Side-chain chemistry of a nanobody against the QdtA cupin domain

A site that mixes aromatic rings, charged groups and exposed loop backbone poses a chemical problem: a binder must cover the nonpolar surfaces while replacing the hydrogen bonds that polar groups lose when water leaves. Here the site belongs to a sugar 3,4-ketoisomerase QdtA cupin domain-containing protein from Nitrosomonadales, and the binder is a nanobody. All structures and effects on binding are computed predictions, not measurements.

Target sequence: MDKQLIQRVKLLDLVCNEDDRGSLVVIEEQDNLPFIPKRIFFINVHSSSSVRAGHSSSSEELIVAVNGAVTIDLDNGEQQISLRLEEKNKALWLRPGVWLKLTEFTPGTILLVAASILFSETQYFKKPQRLSVD

Starting nanobody: QVQLQESGGGLVQPGGSLRLSCAASGLNVRFSFASWYRQAPGKERELVATTGPAPSNTQYADSVKGRFTISRDNAKNTVSLQMNSLKPEDTAVYYCNLEEIFDDPDIEYWGQGTQVTVSS

Modelled complex:
Amino acid sequence: MDKQLIQRVKLLDLVCNEDDRGSLVVIEEQDNLPFIPKRIFFINVHSSSSVRAGHSSSSEELIVAVNGAVTIDLDNGEQQISLRLEEKNKALWLRPGVWLKLTEFTPGTILLVAASILFSETQYFKKPQRLSVD
Amino acid sequence: QVQLQESGGGLVQPGGSLRLSCAASGLNVRFSFASWYRQAPGKERELVATTGPAPSNTQYADSVKGRFTISRDNAKNTVSLQMNSLKPEDTAVYYCNLEEIFDDPDIEYWGQGTQVTVSS
Repeated sequence: MDKQLIQRVKLLDLVCNEDDRGSLVVIEEQDNLPFIPKRIFFINVHSSSSVRAGHSSSSEELIVAVNGAVTIDLDNGEQQISLRLEEKNKALWLRPGVWLKLTEFTPGTILLVAASILFSETQYFKKPQRLSVD
Repeated sequence: QVQLQESGGGLVQPGGSLRLSCAASGLNVRFSFASWYRQAPGKERELVATTGPAPSNTQYADSVKGRFTISRDNAKNTVSLQMNSLKPEDTAVYYCNLEEIFDDPDIEYWGQGTQVTVSS
């Protein structure tokens, strides 16, 4: 069940088929891909002491912990929360302007990130921004 | 190991031009916010220009707008500051600053500085 955590931030359920051989997790337009990606990347983190991001941007993002876990601090300019992202069938959807910081990684964490605009067209900010409606 | 090396400073007459360059190693300029700061004797360091991945990330201090242009060369891994119509008040040590966008937001890197002197 998809869950709005704060305005402009949702936690989405992904389709996941799992058995004793492994799992298949699906990100598809009809199954909770809320925007058409222009860019997909992943972050491979070796150390639990890593801190990353600490910004907001003009892009939508979808973030999945495909392996491991991370704490994500979120600020939409009005509310602040922290989320533990640790299940491969959960995706965090950020609309433009939501600030995030990534901390408390488990060693070997891999985050998959989809973004709605090209990196060369993305504006980054040090603080939350109001770039979209609630 | 990250290293930033500024070059291009010197003595120039009012109305002249200089081009500063910052060569980076140990990180990619492409994935960084890049800025130029300056510090005149007895004054605090101030932001001159900053840029990021998108053109809309580019900003200038009011005192240099229209005269200075910050640019990046991702292939050479350098950041440049073109300084035109120089004035005596532009005299300062100029510093290159880089912050990686996808890394720890509290970490930033500084060059050693290059002196710019504008005098008759």

Numbering runs sequentially along each chain and follows no antibody scheme. Each design is made from, and compared with, the best one so far, called the template.

Design 1. Phe102Thr replaces a CDR3 residue that rests against target Phe119 and Tyr124 and hydrogen-bonds through its backbone to target Arg52. The substitution is predicted to be very harmful. No reliable binding arrangement emerges, suggesting that threonine is too small to stand in for the ring.

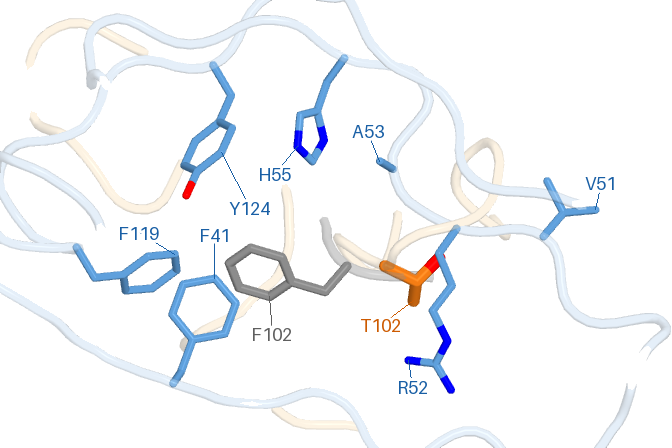
Phe102Thr is overlaid on the earlier design's pose, with the old side chain gray, the new one orange, and target residues including Arg52, Phe119 and Tyr124 blue. Each close-up shows one of several predicted models, with close polar atoms joined by dashes; some don't hold up in repeat predictions, and the text doesn't count them.

Design 2. Arg30Tyr changes a CDR1 residue that only grazes target Phe119. The design is predicted to bind more tightly and becomes the template. Tyrosine settles against Phe119, probably because its ring offers a broader nonpolar face than flexible, charged arginine.

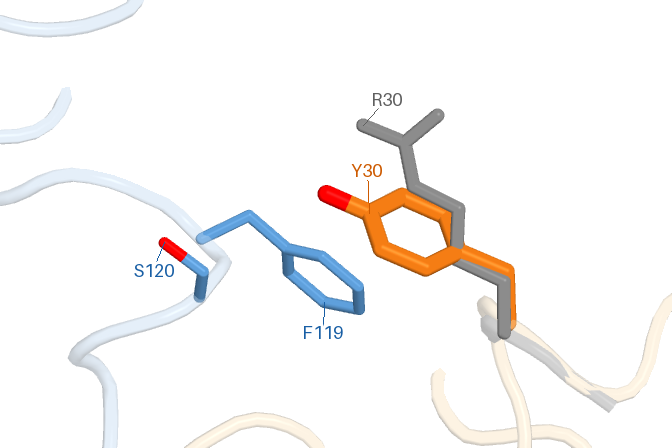
Arg30Tyr is shown beside target Phe119 and Ser120.

Design 3. Tyr30Arg removes that ring, while Asn57Asp alters a CDR2 residue that touches target Gln123 and hydrogen-bonds to the backbone of target Tyr124. The calculation disfavors the pair. Arg30 scarcely reaches Phe119, and Asp57 stays against Gln123 but loses the hydrogen bond, perhaps because a carboxylate cannot donate one. The reversal at position 30 could explain the result alone, so the effect of Asp57 remains uncertain.

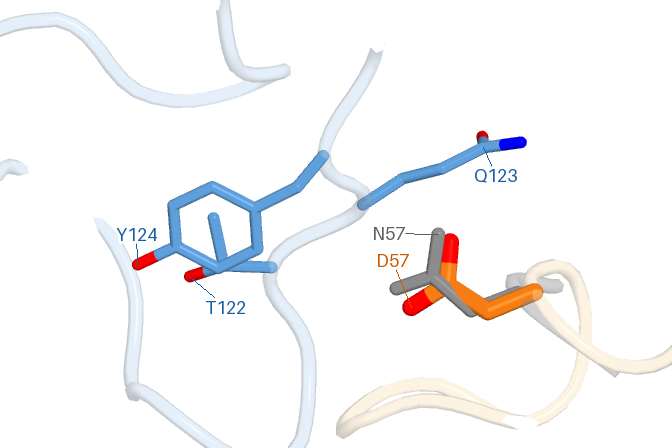
Asn57Asp is shown with target Thr122, Gln123 and Tyr124.

Design 4. Tyr30Ala trims the side chain lying on target Phe119 to a methyl group. This is predicted to impair binding. Alanine makes almost no contact, which suggests that tyrosine contributes more than the mere removal of arginine's charge.

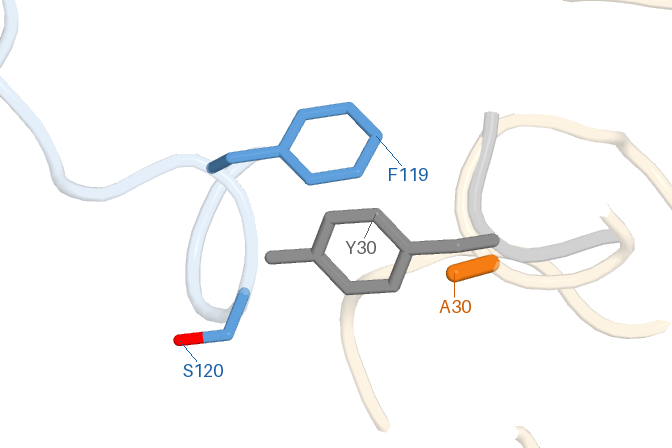
Tyr30Ala is shown beside target Phe119 and Ser120.

Design 5. Gly52Gln adds a side chain at a CDR2 position with no consistent target contact. The calculation favors it, and Gln52 joins the template. Glutamine lies against target Tyr124 and hydrogen-bonds to its backbone. These gains apparently outweigh the loss of contact between binder Pro53 and that tyrosine.

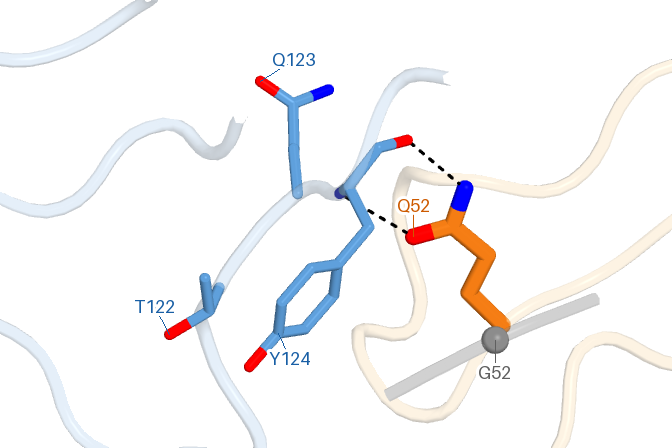
Gly52Gln is shown with target Thr122, Gln123 and Tyr124.

Design 6. Pro53Thr and Ala54Ser change CDR2 neighbors that touch target Phe119 and Glu121, respectively. Together they are predicted to improve binding, and both are kept. Thr53 contacts target Phe119, Ser120 and Tyr124 and hydrogen-bonds to the target backbone at Thr122. Ser54 bonds to the backbone of Ser120, and binder Gln52 now reaches target Gln123. Small hydroxyl side chains seem to suit this exposed backbone, although this design cannot divide the credit.

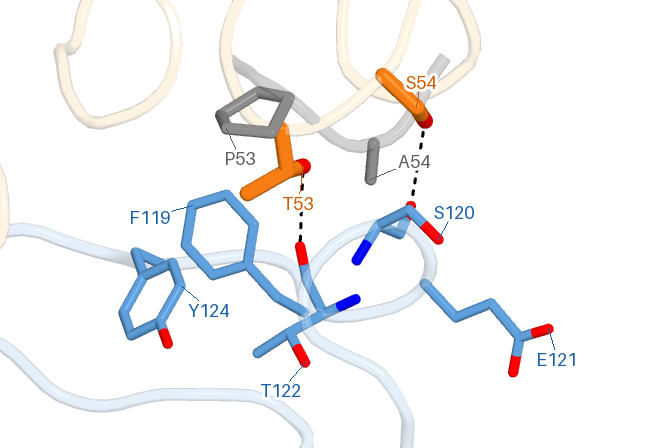
Pro53Thr and Ala54Ser are shown with target Phe119, Ser120, Glu121, Thr122 and Tyr124.

Design 7. Phe102Arg puts a charge in place of the ring, which in this template contacts target His55, Phe119 and Tyr124. The design is predicted to bind much more weakly. Arg102 loses those contacts and pairs its backbone with target Ala53, while binder Asp103 and Pro105 lose their hold on that alanine. Arginine probably fits the aromatic surroundings poorly and shifts the loop.

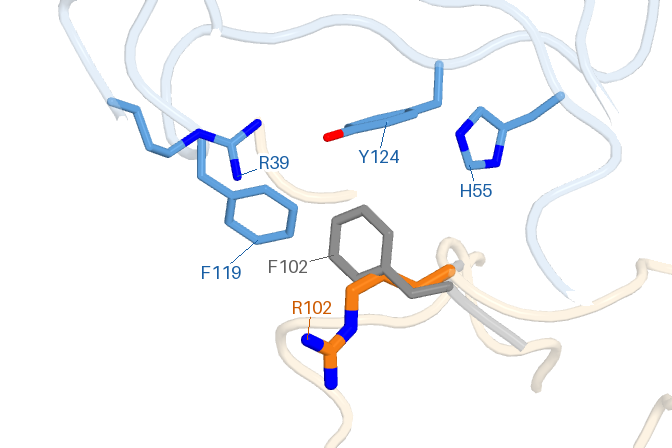
Phe102Arg is shown with target Arg39, His55, Phe119 and Tyr124.

Design 8. Phe102Trp enlarges the same ring next to target His55, Phe119 and Tyr124. The substitution is predicted to be helpful and is carried forward. Tryptophan contacts target Phe41, Ile43, Ala53, His55 and Glu61, hydrogen-bonds to Tyr124, and bonds through its backbone to target Arg52. The likely advantage is that an indole remains aromatic while reaching the target's strands and supplying a hydrogen-bond donor.

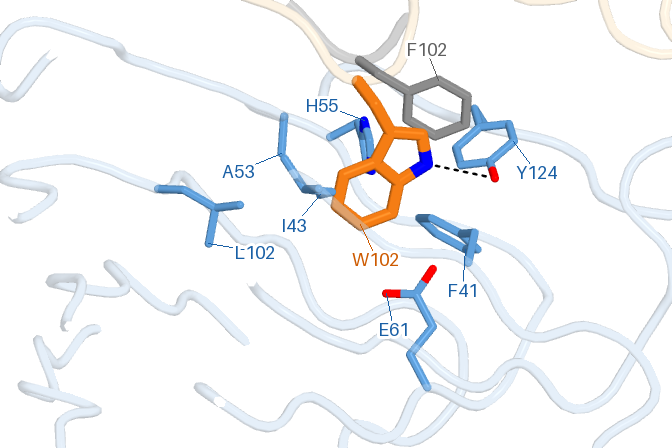
Phe102Trp is shown among target Phe41, Ile43, Ala53, His55, Glu61 and Tyr124.

Design 9. Thr53Pro restores proline where threonine touches target Phe119 and Tyr124 and bonds to the backbone of target Thr122. Weaker binding is predicted. Proline keeps only the Phe119 contact, and binder Gln52 parts from target Gln123. Because binder Ser54 remains, the comparison supports a contribution from Thr53 itself, plausibly through a hydrogen bond that proline cannot donate.

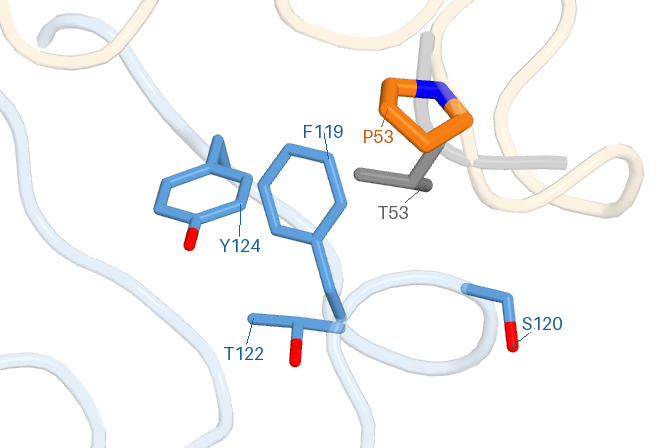
Thr53Pro is shown with target Phe119, Ser120, Thr122 and Tyr124.

Design 10. Asp103Leu places a nonpolar side chain on a CDR3 residue whose backbone pairs with that of target Ala53. The calculation strongly disfavors it. Leucine leans on target Arg52, but the Ala53 pairing disappears, as does the backbone bond from binder Trp102 to Arg52. A side chain can apparently matter by influencing where its backbone lies.

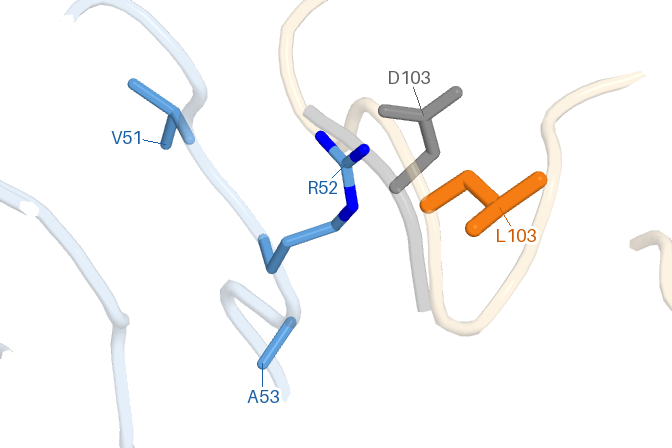
Asp103Leu is shown with target Val51, Arg52 and Ala53.

Design 11. Pro105Asp replaces a CDR3 proline that lies along target Val51, Arg52, Ala53 and Gly54. The substitution is predicted to be harmful. Aspartate forms a salt bridge with target Lys101 but retains only Gly54 of the earlier partners. The charge pair seems insufficient to repay the loss of proline's close fit and rigidity.

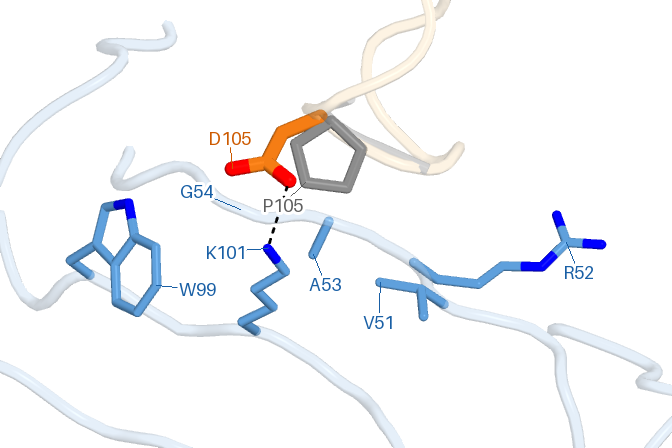
Pro105Asp is shown with target Val51 through Gly54, Trp99 and Lys101.

Design 12. Tyr30Val exchanges the ring on target Phe119 for a short, branched side chain. This design is predicted to bind more weakly. Valine only brushes Phe119, so nonpolar character without tyrosine's reach or flat face appears inadequate.

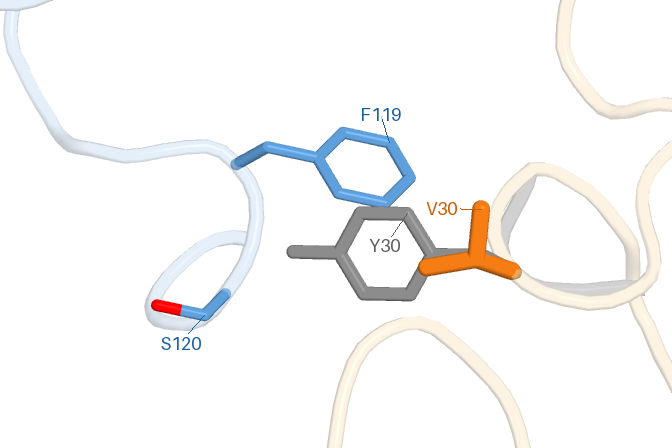
Tyr30Val is shown beside target Phe119 and Ser120.

Design 13. Asp103Glu lengthens the acidic residue whose backbone pairs with target Ala53. It is predicted to be harmless but brings no clear gain, so the template keeps aspartate. Glutamate preserves the pairing and lies against target Arg52 in a salt bridge, while binder Trp102 loses its bond to that arginine. These changes may cancel. Leucine also cost Trp102 that bond, so its penalty more likely reflects the missing Ala53 pairing or negative charge.

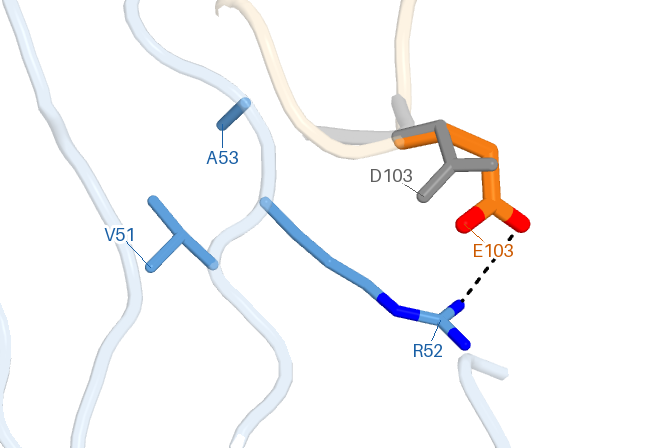
Asp103Glu is shown with target Val51, Arg52 and Ala53.

Design 14. Ser32Ala changes a CDR1 residue without a regular target partner, and Thr53Pro removes the threonine that engages target Phe119, Thr122 and Tyr124. The combination is predicted to impair binding. Ala32 finds no partner either, and Pro53 again holds only Phe119, though binder Asn57 gains a hydrogen bond to target Gln123. Proline alone was already disfavored, so little can be inferred about Ala32.

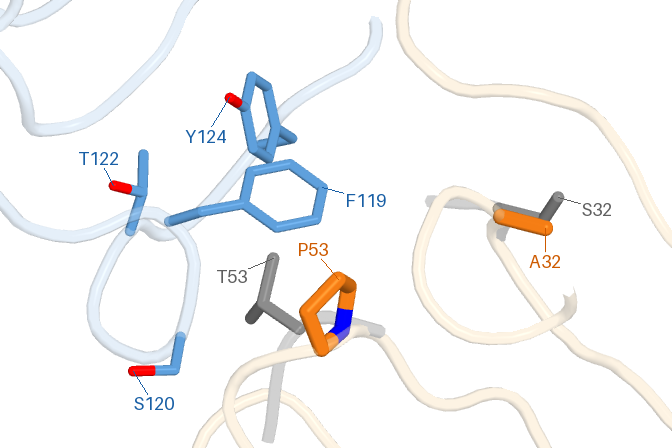
The design with Thr53Pro and Ser32Ala is shown near target Phe119, Ser120, Thr122 and Tyr124.

Design 15. Pro105Ala removes the ring that follows the target loop from Val51 to Gly54. Much weaker binding is predicted. Alanine touches only Gly54. It loses the same contacts as aspartate without gaining a salt bridge, which may explain the larger penalty.

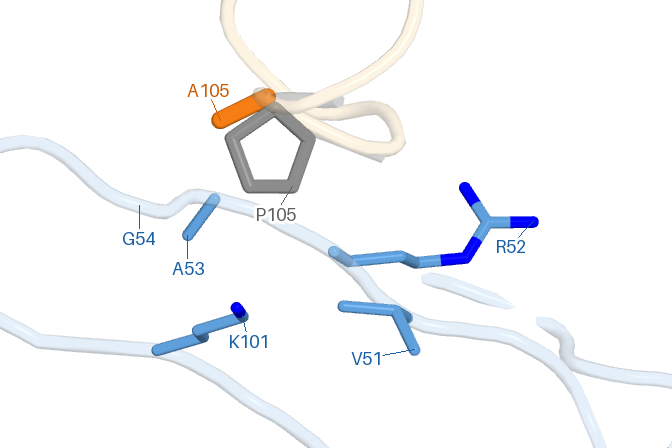
Pro105Ala is shown with target Val51 through Gly54 and Lys101.

Design 16. Phe33Met substitutes a flexible chain for a CDR1 ring resting on target Tyr124 and Lys126. The design is disfavored by the calculation. Methionine makes only glancing contact with Lys126. Binder Ser54 and Trp102 gain contacts, but binder Gln52 and Thr53 lose some, and binder Ile101 loses its backbone bond to target His55. The rigid ring may therefore help position the other loops.

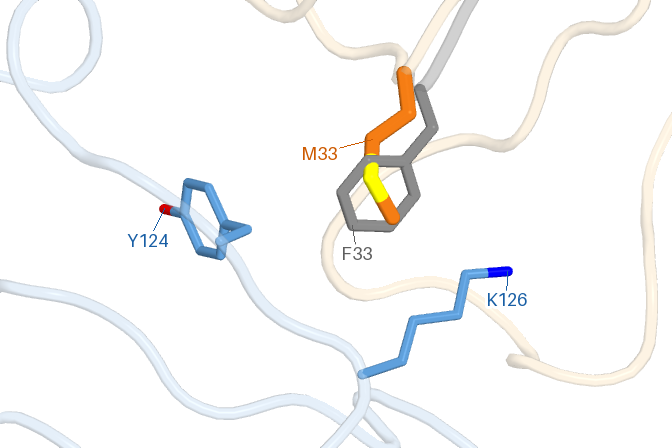
Phe33Met is shown with target Tyr124 and Lys126.

Design 17. Thr53Met puts a longer, nonpolar side chain where threonine touches target Phe119 and Tyr124 and bonds to the backbone of target Thr122. The substitution is predicted to be harmful. Methionine contacts target Phe119 and Ser120, and nearby CDR2 hydrogen bonds rearrange. Like proline, it gives up both the Thr122 bond and the Tyr124 contact, the probable shared cause.

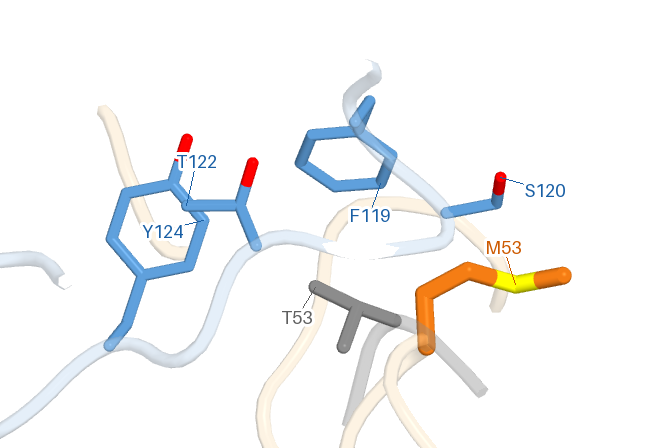
Thr53Met is shown with target Phe119, Ser120, Thr122 and Tyr124.

The best design overall is design 8, which carries Arg30Tyr, Gly52Gln, Pro53Thr, Ala54Ser and Phe102Trp. It is predicted to bind much more tightly than the starting nanobody, and its interface is modelled with confidence.

Final nanobody: QVQLQESGGGLVQPGGSLRLSCAASGLNVYFSFASWYRQAPGKERELVATTQTSPSNTQYADSVKGRFTISRDNAKNTVSLQMNSLKPEDTAVYYCNLEEIWDDPDIEYWGQGTQVTVSS

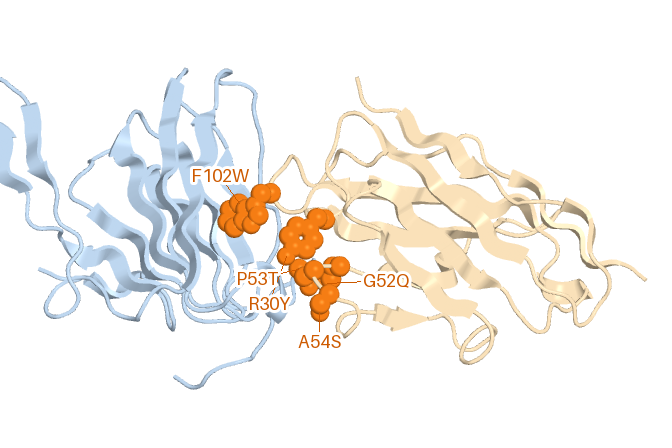
The final complex is shown with the target pale blue, the binder pale orange, and the side chains that differ from the start as orange spheres.

The predictions favor a binder that covers the target's aromatic residues and hydrogen-bonds to the backbone around them. In CDR3, they favor a large aromatic at 102, with tryptophan the best of those tried, an acidic residue at 103 that preserves backbone pairing with target Ala53, and proline at 105. In CDR1, they favor tyrosine at 30 against target Phe119 and phenylalanine at 33 against target Tyr124 and Lys126. In CDR2, they favor glutamine at 52 and threonine at 53 as partners for the target backbone, accompanied by serine at 54, whose own effect is not isolated. Binder Phe31, Asn57, Glu99, Ile101 and Asp104 also form part of the modelled interface but are never varied alone.

The predictions disfavor threonine or arginine at 102, leucine at 103 and alanine at 105 most strongly. They also argue against giving up the rings at 30 and 33 or the hydroxyl at 53, and against trading the close fit of Pro105 for a salt bridge.